# Shaping a nanobody against a Mesorhizobium cupin

The target is a cupin domain-containing protein from Mesorhizobium, or possibly one domain of it.

Target sequence: MAEDVKNLTVESGTTLSYRNHPLCDVNDHVVRMSVMTEAFYWHLHPDSDEVFMGIEGRLAIDLEHTTVELGPNDLYCVKKGMAHRTRPLTERSVNLTLERAIMETIRIESPTPG

Starting nanobody: EVQLVESGGGLVQPGGSLRLSCAASGYTISTYSFGWYRQAPGKGREFVAAIMRTGYTNYADSVKGRFTISRDNSKNTVYLQMNSLRAEDTAVYYCAAKSRFDPFTLYWGQGTQVTVSS

Predicted complex (target, then binder):
């Protein structure tokens, strides 16, 4: 049975400052959407990589020693165990992620002075 | 919220078998995927197996072919059948659960001890 077609513009409709919801299951992985108007906390996933794909606005992914910026059509894979956080560079940003459905999220202190 | 209670641990000889159970209670259990992790003395906690809400399973390489994860949705219970046990399987085994709708919270049980010794 085929799932319904998902329209990412429709799926990104929210008034929340942050929303993260699943779009579809892919075996033992899940595609999720994040809509952000403020920074998320520093964390890592010891047991899953996490692919980020930019959809709307611009997103910064802060890593320990560098920052990666994603606009629409940009893709970046944060490898397991890498400390990171996300923050919008525009008033709002929308991205997808692909990650394992069972994985740890470990909140950590900022590795870089703010 | 979900609460997880493991059982079925114990002492077993190498080559033996044990079956662990994880009883889950709480709201919307059907939206949860479940996993087993283990922690040996002096080591970090490591992934063992997972079963998705859709029924897909995944295993760490070290246990593939020996361990089988399953779930019984009518009993809200997840099982880990452990066969051909080895000394290196000695650990506290933890049941873990994550809702499809909360990507950041992994709920944990209290753990059950498995000891493989001759």
């Amino acid at each position: 049975m085929a799932e319904d077609v998902k329209n990412l513009t429709v799926e990104s409709g929210t008034t929340l400052s942050y929303r993260n919801h699943p779009l579809c299951d892919v075996n033992d992985h899940v595609v999720r959407m994040s809509v952000m108007t403020e920074a998320f906390y520093w964390h890592l996933h010891p047991d899953s990589d996490e692919v980020f794909m930019g959809i709307e606005g611009r997103l910064a992914i802060d890593l320990e020693h560098t920052t990666v910026e994603l606009g629409p059509n940009d893709l970046y894979c944060v490898k397991k165990g890498m400390a990171h956080r996300t923050r919008p560079l525009t008033e709002r940003s929308v991205n997808l992620t692909l990650e394992r459905a069972i994985m740890e999220t470990i909140r950590i202190e900022s590795p870089t002075p703010g | 919220e979900v609460q997880l209670v493991e059982s079925g641990g114990g002492l077993v000889q190498p080559g033996g078998s044990l079956r662990l159970s994880c009883a889950a209670s709480g709201y919307t259990i059907s939206t949860y995927s479940f996993g087993w992790y283990r922690q040996a003395p002096g080591k970090g906690r490591e992934f063992v197996a997972a079963i998705m809400r859709t029924g897909y399973t995944n295993y760490a390489d070290s246990v593939k072919g020996r361990f089988t994860i399953s779930r019984d949705n009518s009993k809200n219970t997840v099982y880990l059948q452990m066969n051909s046990l080895r000394a290196e399987d000695t650990a506290v085994y933890y049941c873990a659960a994550k809702s499809r709708f909360d990507p950041f919270t992994l709920y944990w049980g209290q753990g059950t001890q498995v000891t493989v010794s001759s």

The site spans target strand residues, including Pro22, Asp25, Val30 and Arg32, and loops bearing Asp28, Phe40 and Ala101 to Thr105. Both chains are numbered sequentially, without an antibody scheme.

Every structure and binding effect here comes from computation, not experiment. Each design is compared with the parent sequence, the best so far, and its replacements carry forward only if it does better.

## The CDR2 and CDR3 contacts

Binder Met52 rests against target Asp28 and Ala101, and binder Leu106 against target Glu104. Would M52N with L106K disrupt binding?

Result: Yes, predicted binding weakens. Asn52 hydrogen-bonds to the backbone of target Asn27, and Lys106 forms a salt bridge with target Asp47. However, binder Ser33 and Tyr37 leave target Ile102, and the polar gains may not repay that lost packing.

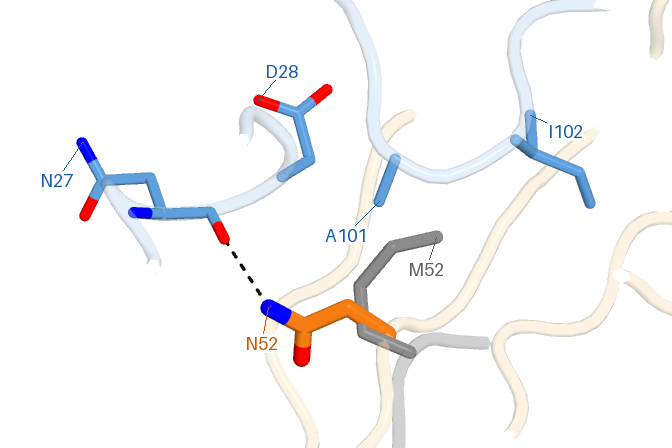
M52N near target Asn27 and Asp28, with the old side chain gray, the new one orange and target residues blue. The close-ups each come from a single predicted structure, whose polar contacts are dashed; a bond that most other predictions lack is treated as absent in the text.

Binder Gly35 grazes target Ile102, while binder Phe104 lies against target Tyr18 and Phe40. Is the G35I, F104V design a poorer binder?

Result: Yes, it is predicted to be poorer. Ile35 reaches target Ile102 as binder Tyr37 loses it, and Val104 trades both aromatic partners for target Thr105. Either replacement could be responsible.

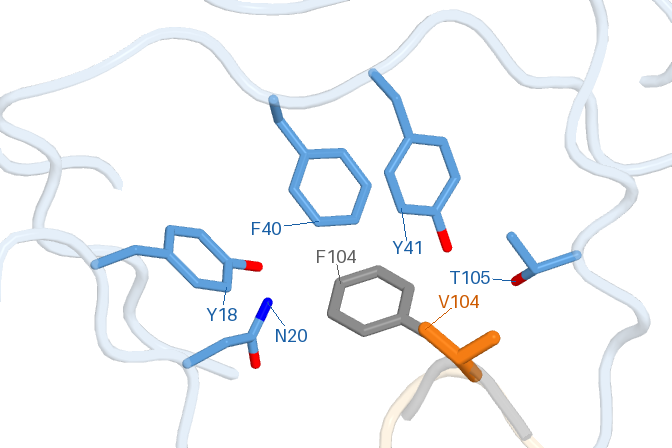
F104V near target Tyr18, Phe40 and Thr105.

Besides Met52 on target Asp28 and Ala101, CDR2 places Thr54 against target Asp25. What is the impact of M52T with T54S?

Result: Negligible, by prediction. Thr52 keeps only target Asp28, and Ser54 has no lasting contact, suggesting that the lost contacts matter little here.

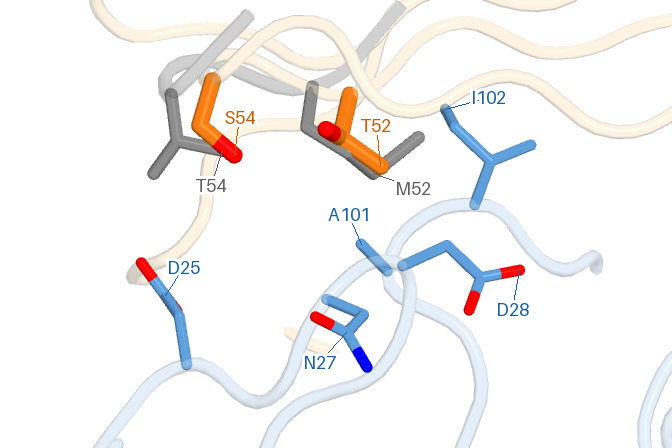
M52T and T54S near target Asp25 and Asp28.

Binder Arg100 and Phe101 both touch target Pro22. The arginine also pairs with target Asp25, and its backbone bonds to target Arg32. Suppose R100Y and F101Y were present: would binding suffer?

Result: No, predicted binding improves, and this becomes the parent sequence. Both tyrosines touch target Pro22, while Tyr100 keeps the backbone bond and lies across target Asp25 and Val30. Broad ring packing may outweigh the salt bridge, though neither replacement is tested alone.

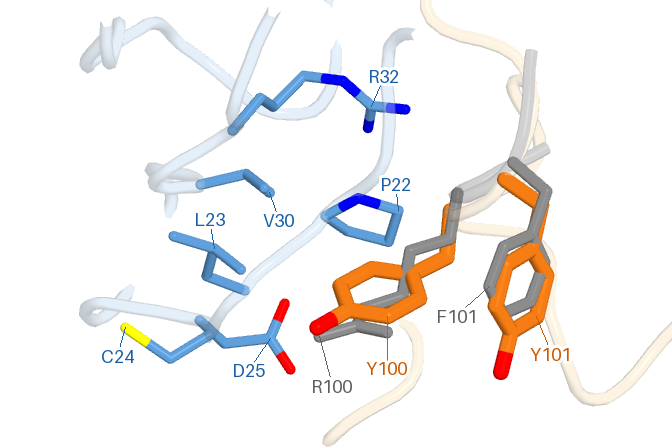
R100Y and F101Y beside target Pro22, Asp25, Val30 and Arg32.

In this parent, binder Met52 touches target Asp28, and binder Tyr56 covers target Asn27 and Asp28. Does M52H with Y56H improve binding?

Result: No, computed binding declines. His52 hydrogen-bonds to target Asp25 and the Asn27 backbone, and His56 to Asn27. These added contacts do not explain the decline, although removing water from polar rings may be costly.

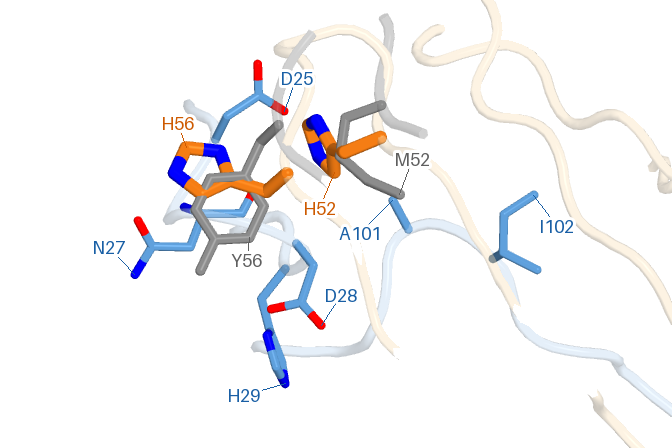
M52H and Y56H near target Asp25, Asn27 and Asp28.

## Around the target's Phe40 and Asp28 loops

Binder Phe104 meets target Tyr18 and Phe40, and binder Leu106 meets target Glu104. Does F104T with L106F give the target a stronger partner?

Result: No, the prediction is for an equivalent one. Thr104 only brushes target Phe40 and Tyr41, while Phe106 spreads over target Ile102 to Glu104. A gain may offset a loss.

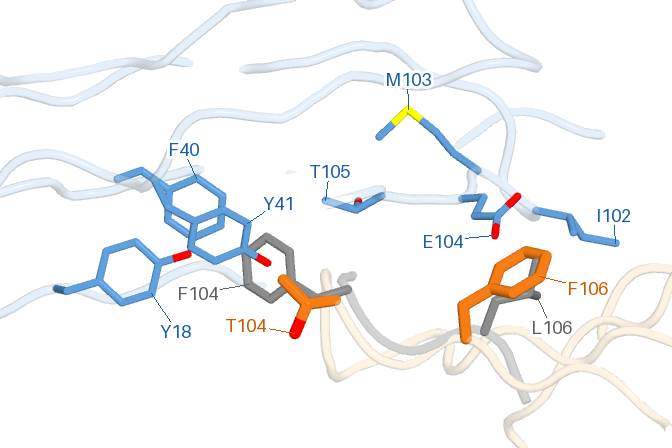
F104T and L106F near target Phe40 and Ile102 to Glu104.

Binder Tyr32 has no steady contact, unlike Phe104 on target Tyr18 and Phe40. Would Y32F with F104Y disrupt binding?

Result: No, modelled binding looks undisturbed. Phe32 also makes no steady contact. Tyr104 hydrogen-bonds to target Tyr18 and touches Phe40 and Thr105, so a hydroxyl seems tolerated without clear benefit.

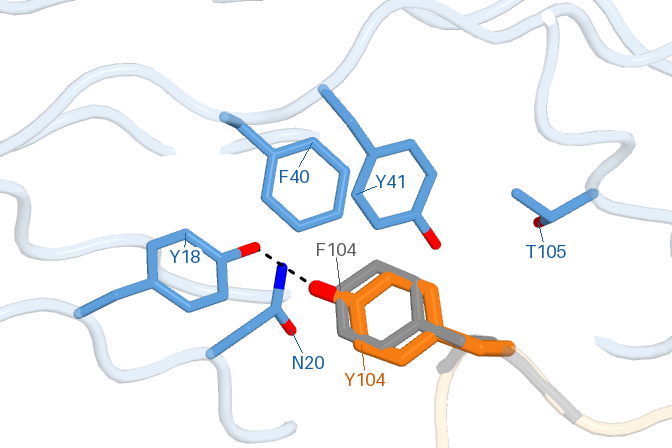
F104Y near target Tyr18, Phe40 and Thr105.

Binder Ser33 touches target Ile102, and binder Asn58 hydrogen-bonds to target Asp28. Is the S33N, N58R design a poorer binder?

Result: No, it is predicted to be better and becomes the parent sequence. Asn33 keeps target Ile102, which binder Met52 now joins. Arg58 forms a salt bridge with target Asp28 but sits near the like charge of target Arg100. Either the packing or the charge pair could help.

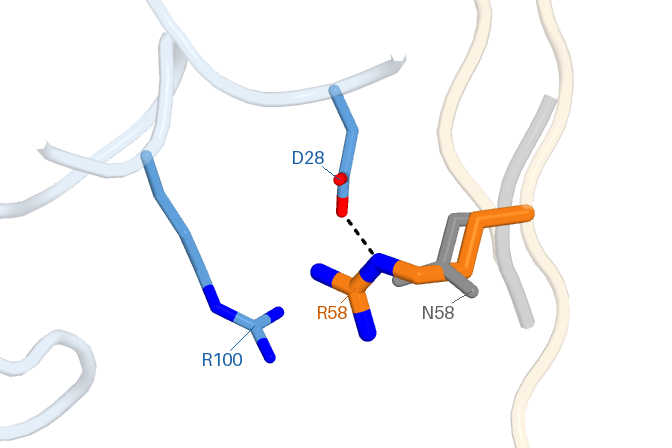
N58R beside target Asp28 and Arg100.

Binder Arg58 now pairs with target Asp28, and binder Phe104 touches target Phe40. How would you describe the impact of R58V with F104I?

Result: Positive, in the prediction, making this the parent sequence. Val58 still contacts target Asp28, Ile104 touches target Phe40 and Thr105, and binder Lys98 gains target Ile102. The salt bridge appears dispensable, and relief of repulsion from target Arg100 may contribute.

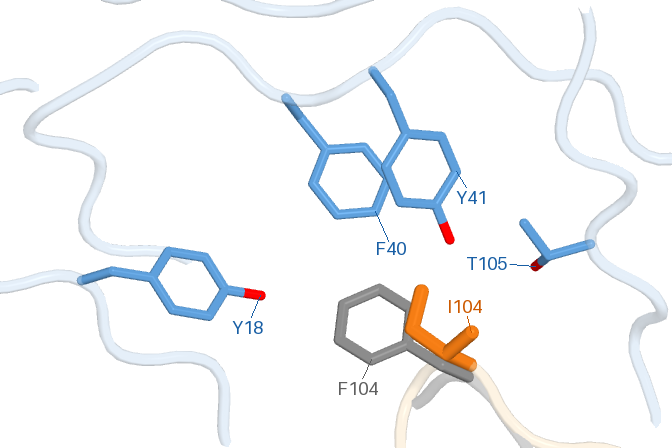
F104I beside target Phe40 and Thr105.

Binder Tyr56 covers target Asn27 and Asp28, and binder Ile104 meets target Phe40 and Thr105. Suppose Y56L and I104K were present: would binding be poorer?

Result: Yes, poorer binding is expected. Leu56 keeps both partners, but Lys104 retains only target Phe40, and binder Lys98 loses its bond to the target Met103 backbone. A charge may suit this aromatic patch badly.

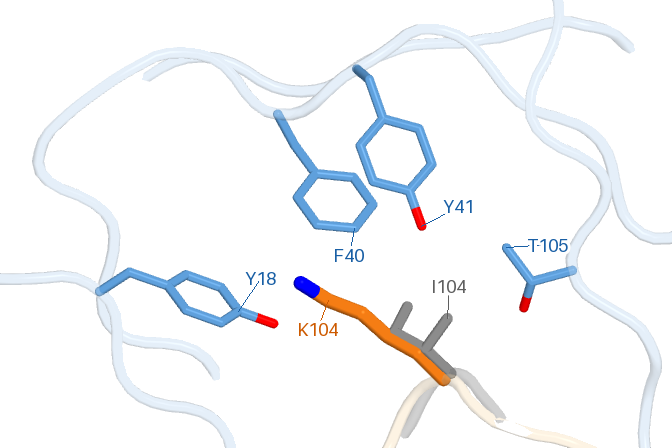
I104K near target Phe40 and Thr105.

## The strand patch around target Asp25

Binder Arg53 forms a salt bridge with target Asp25, while binder Asp102 grazes target Arg32. Does R53Y with D102E improve binding?

Result: No, predicted binding declines. Tyr53 hydrogen-bonds to target Asp25, Glu102 remains peripheral, and binder Tyr100 loses a bond to the backbone of target Cys24. Losing the charge pair is a plausible cause.

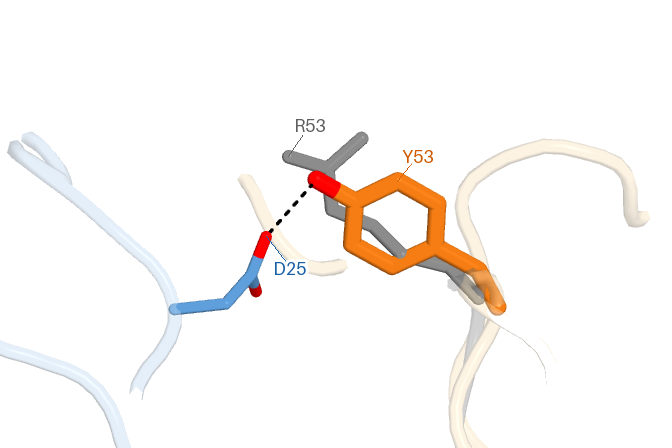
R53Y beside target Asp25.

Binder Asn33 touches target Ile102. Binder Tyr100 covers target Pro22, Asp25 and Val30 and bonds to the Cys24 backbone. Does N33L with Y100F make a stronger partner?

Result: No, a far weaker one by prediction. Phe100 keeps the packing but lacks the hydroxyl for that bond. Leu33 adds target Ala101, while binder Met52 leaves target Ile102. The hydroxyl may matter greatly, but leucine could share the blame.

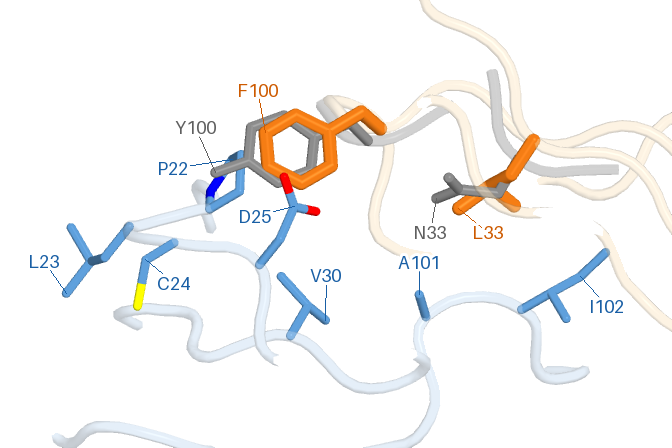
Y100F and N33L near target Pro22, Cys24, Val30 and Ile102.

Binder Lys98 touches target Ile102 and bonds to the Met103 backbone, while binder Tyr100 spans the strand patch. Would K98R with Y100P disrupt binding?

Result: Yes, severely, in the model. Arg98 pairs with target Glu99 but approaches the positive target Arg32. Pro100 gives up target Cys24, Asp25 and Val30, and binder Tyr101 and Pro103 lose target Arg32, suggesting a disturbed CDR3.

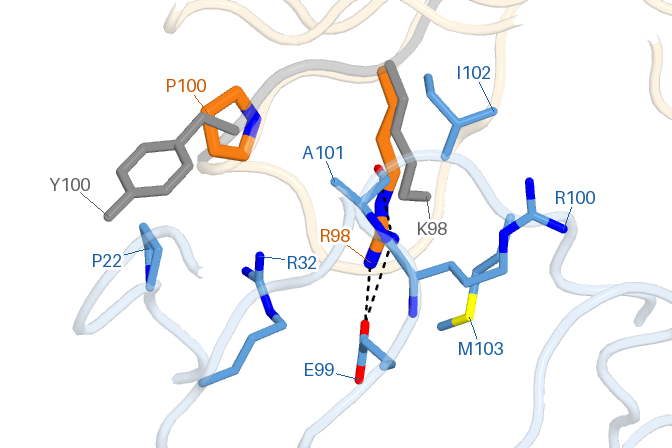
K98R and Y100P near target Pro22, Arg32 and Glu99.

Binder Pro103 rests on target Asn20 and Arg32, near Tyr100 on the strand patch. Is the Y100D, P103D design a poorer binder?

Result: Yes, its predicted binding is much poorer. Both aspartates barely reach the target, and neither forms a salt bridge with target Arg32. Short, charged side chains probably cannot replace the rings' packing.

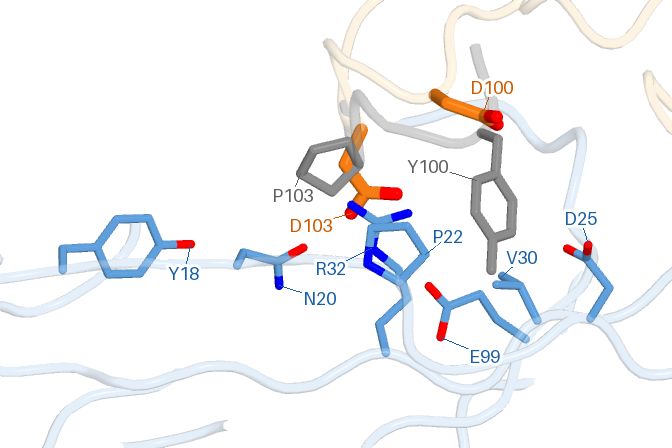
Y100D and P103D near target Asn20, Pro22 and Arg32.

## Around target Ile102

Binder Met52 bridges target Asp28 and Ile102, and binder Val58 touches target Asp28. What is the impact of M52S with V58L?

Result: Negative, by computation. Ser52 makes only glancing contacts, Leu58 shifts to target Arg100, and binder Asn33 leaves target Ile102. Thinner coverage of target Asp28 and Ile102 is a likely reason.

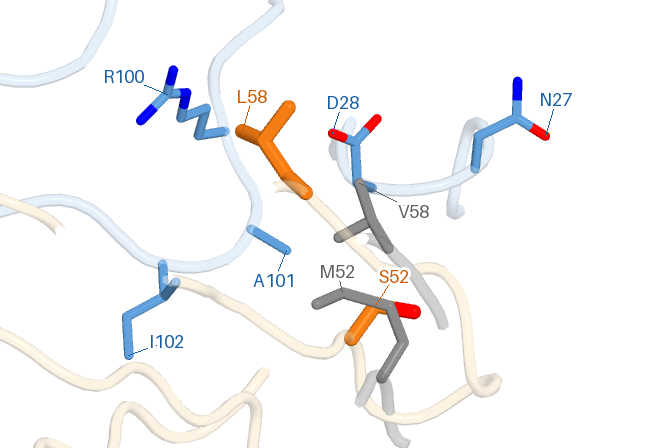
M52S and V58L near target Asp28, Arg100 and Ile102.

Binder Met52 spans those same two residues, and binder Tyr101 lies on target Pro22. Suppose M52T and Y101S were present: would binding be poorer?

Result: Yes, it is predicted to be poorer. Thr52 keeps only target Asp28, and Ser101 loses target Pro22. The earlier tolerance of M52T points toward the missing ring, although that parent's Met52 had no Ile102 contact to lose.

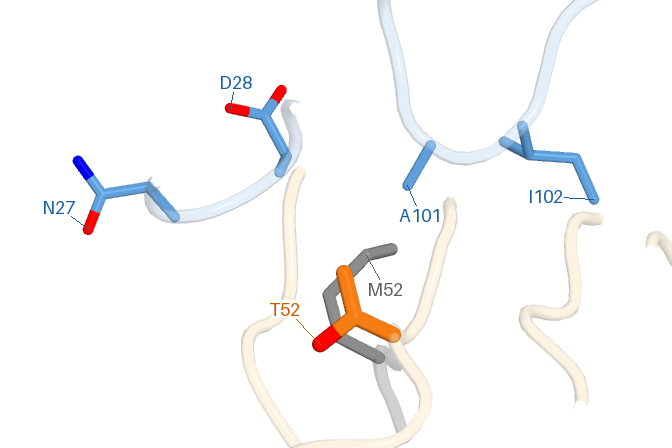
M52T near target Asp28 and Ile102.

Binder Asn33 touches target Ile102, and binder Leu106 touches target Glu104. Does N33F with L106K improve binding?

Result: No, modelled binding declines. Phe33 moves to target Val30 and Ala101, and binder Met52 loses target Ile102, suggesting crowding. Lys106 again pairs with target Asp47 without an overall gain.

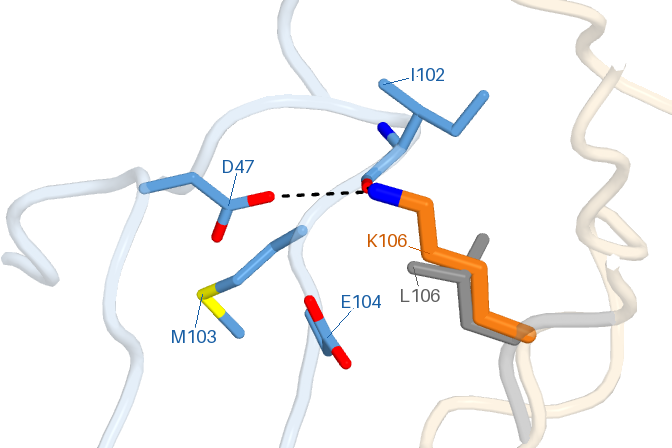
L106K near target Asp47, Ile102 and Glu104.

## What the target favors

The best design comes from the R58V, F104I step. Relative to the start it carries S33N, N58V, R100Y, F101Y and F104I, and it is predicted to bind far better, with a confidently modelled interface.

Final nanobody: EVQLVESGGGLVQPGGSLRLSCAASGYTISTYNFGWYRQAPGKGREFVAAIMRTGYTVYADSVKGRFTISRDNSKNTVYLQMNSLRAEDTAVYYCAAKSYYDPITLYWGQGTQVTVSS

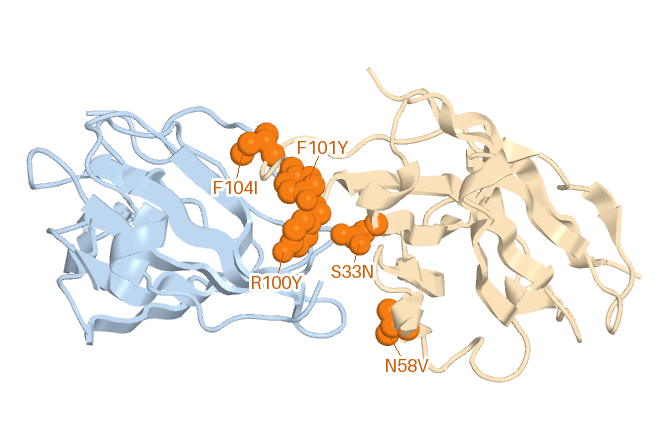
The final complex, with the target pale blue, the binder pale orange and changed side chains as orange spheres.

The predictions favor tyrosine at binder position 100, covering target Pro22, Asp25 and Val30 and bonding to the Cys24 backbone. All three designs that remove it fare far worse, though each carries a second replacement. Beside it, they favor an aromatic residue at 101 and proline at 103.

Around target Ile102, the favored binder residues are compact Asn33, flexible Met52 and Lys98, which also bonds to the target Met103 backbone. Binder Arg53 and Arg45 supply salt bridges to target Asp25 and Glu104. Binder Tyr56 and Val58 cover the Asp28 loop, while position 104 accepts several uncharged side chains near target Phe40, with isoleucine in the best design.

With the caution that replacements come in pairs, the predictions argue against bulk at binder position 33, lysine at 104 or 106, aspartate at 100 or 103, and trading established packing for extra polar bonds.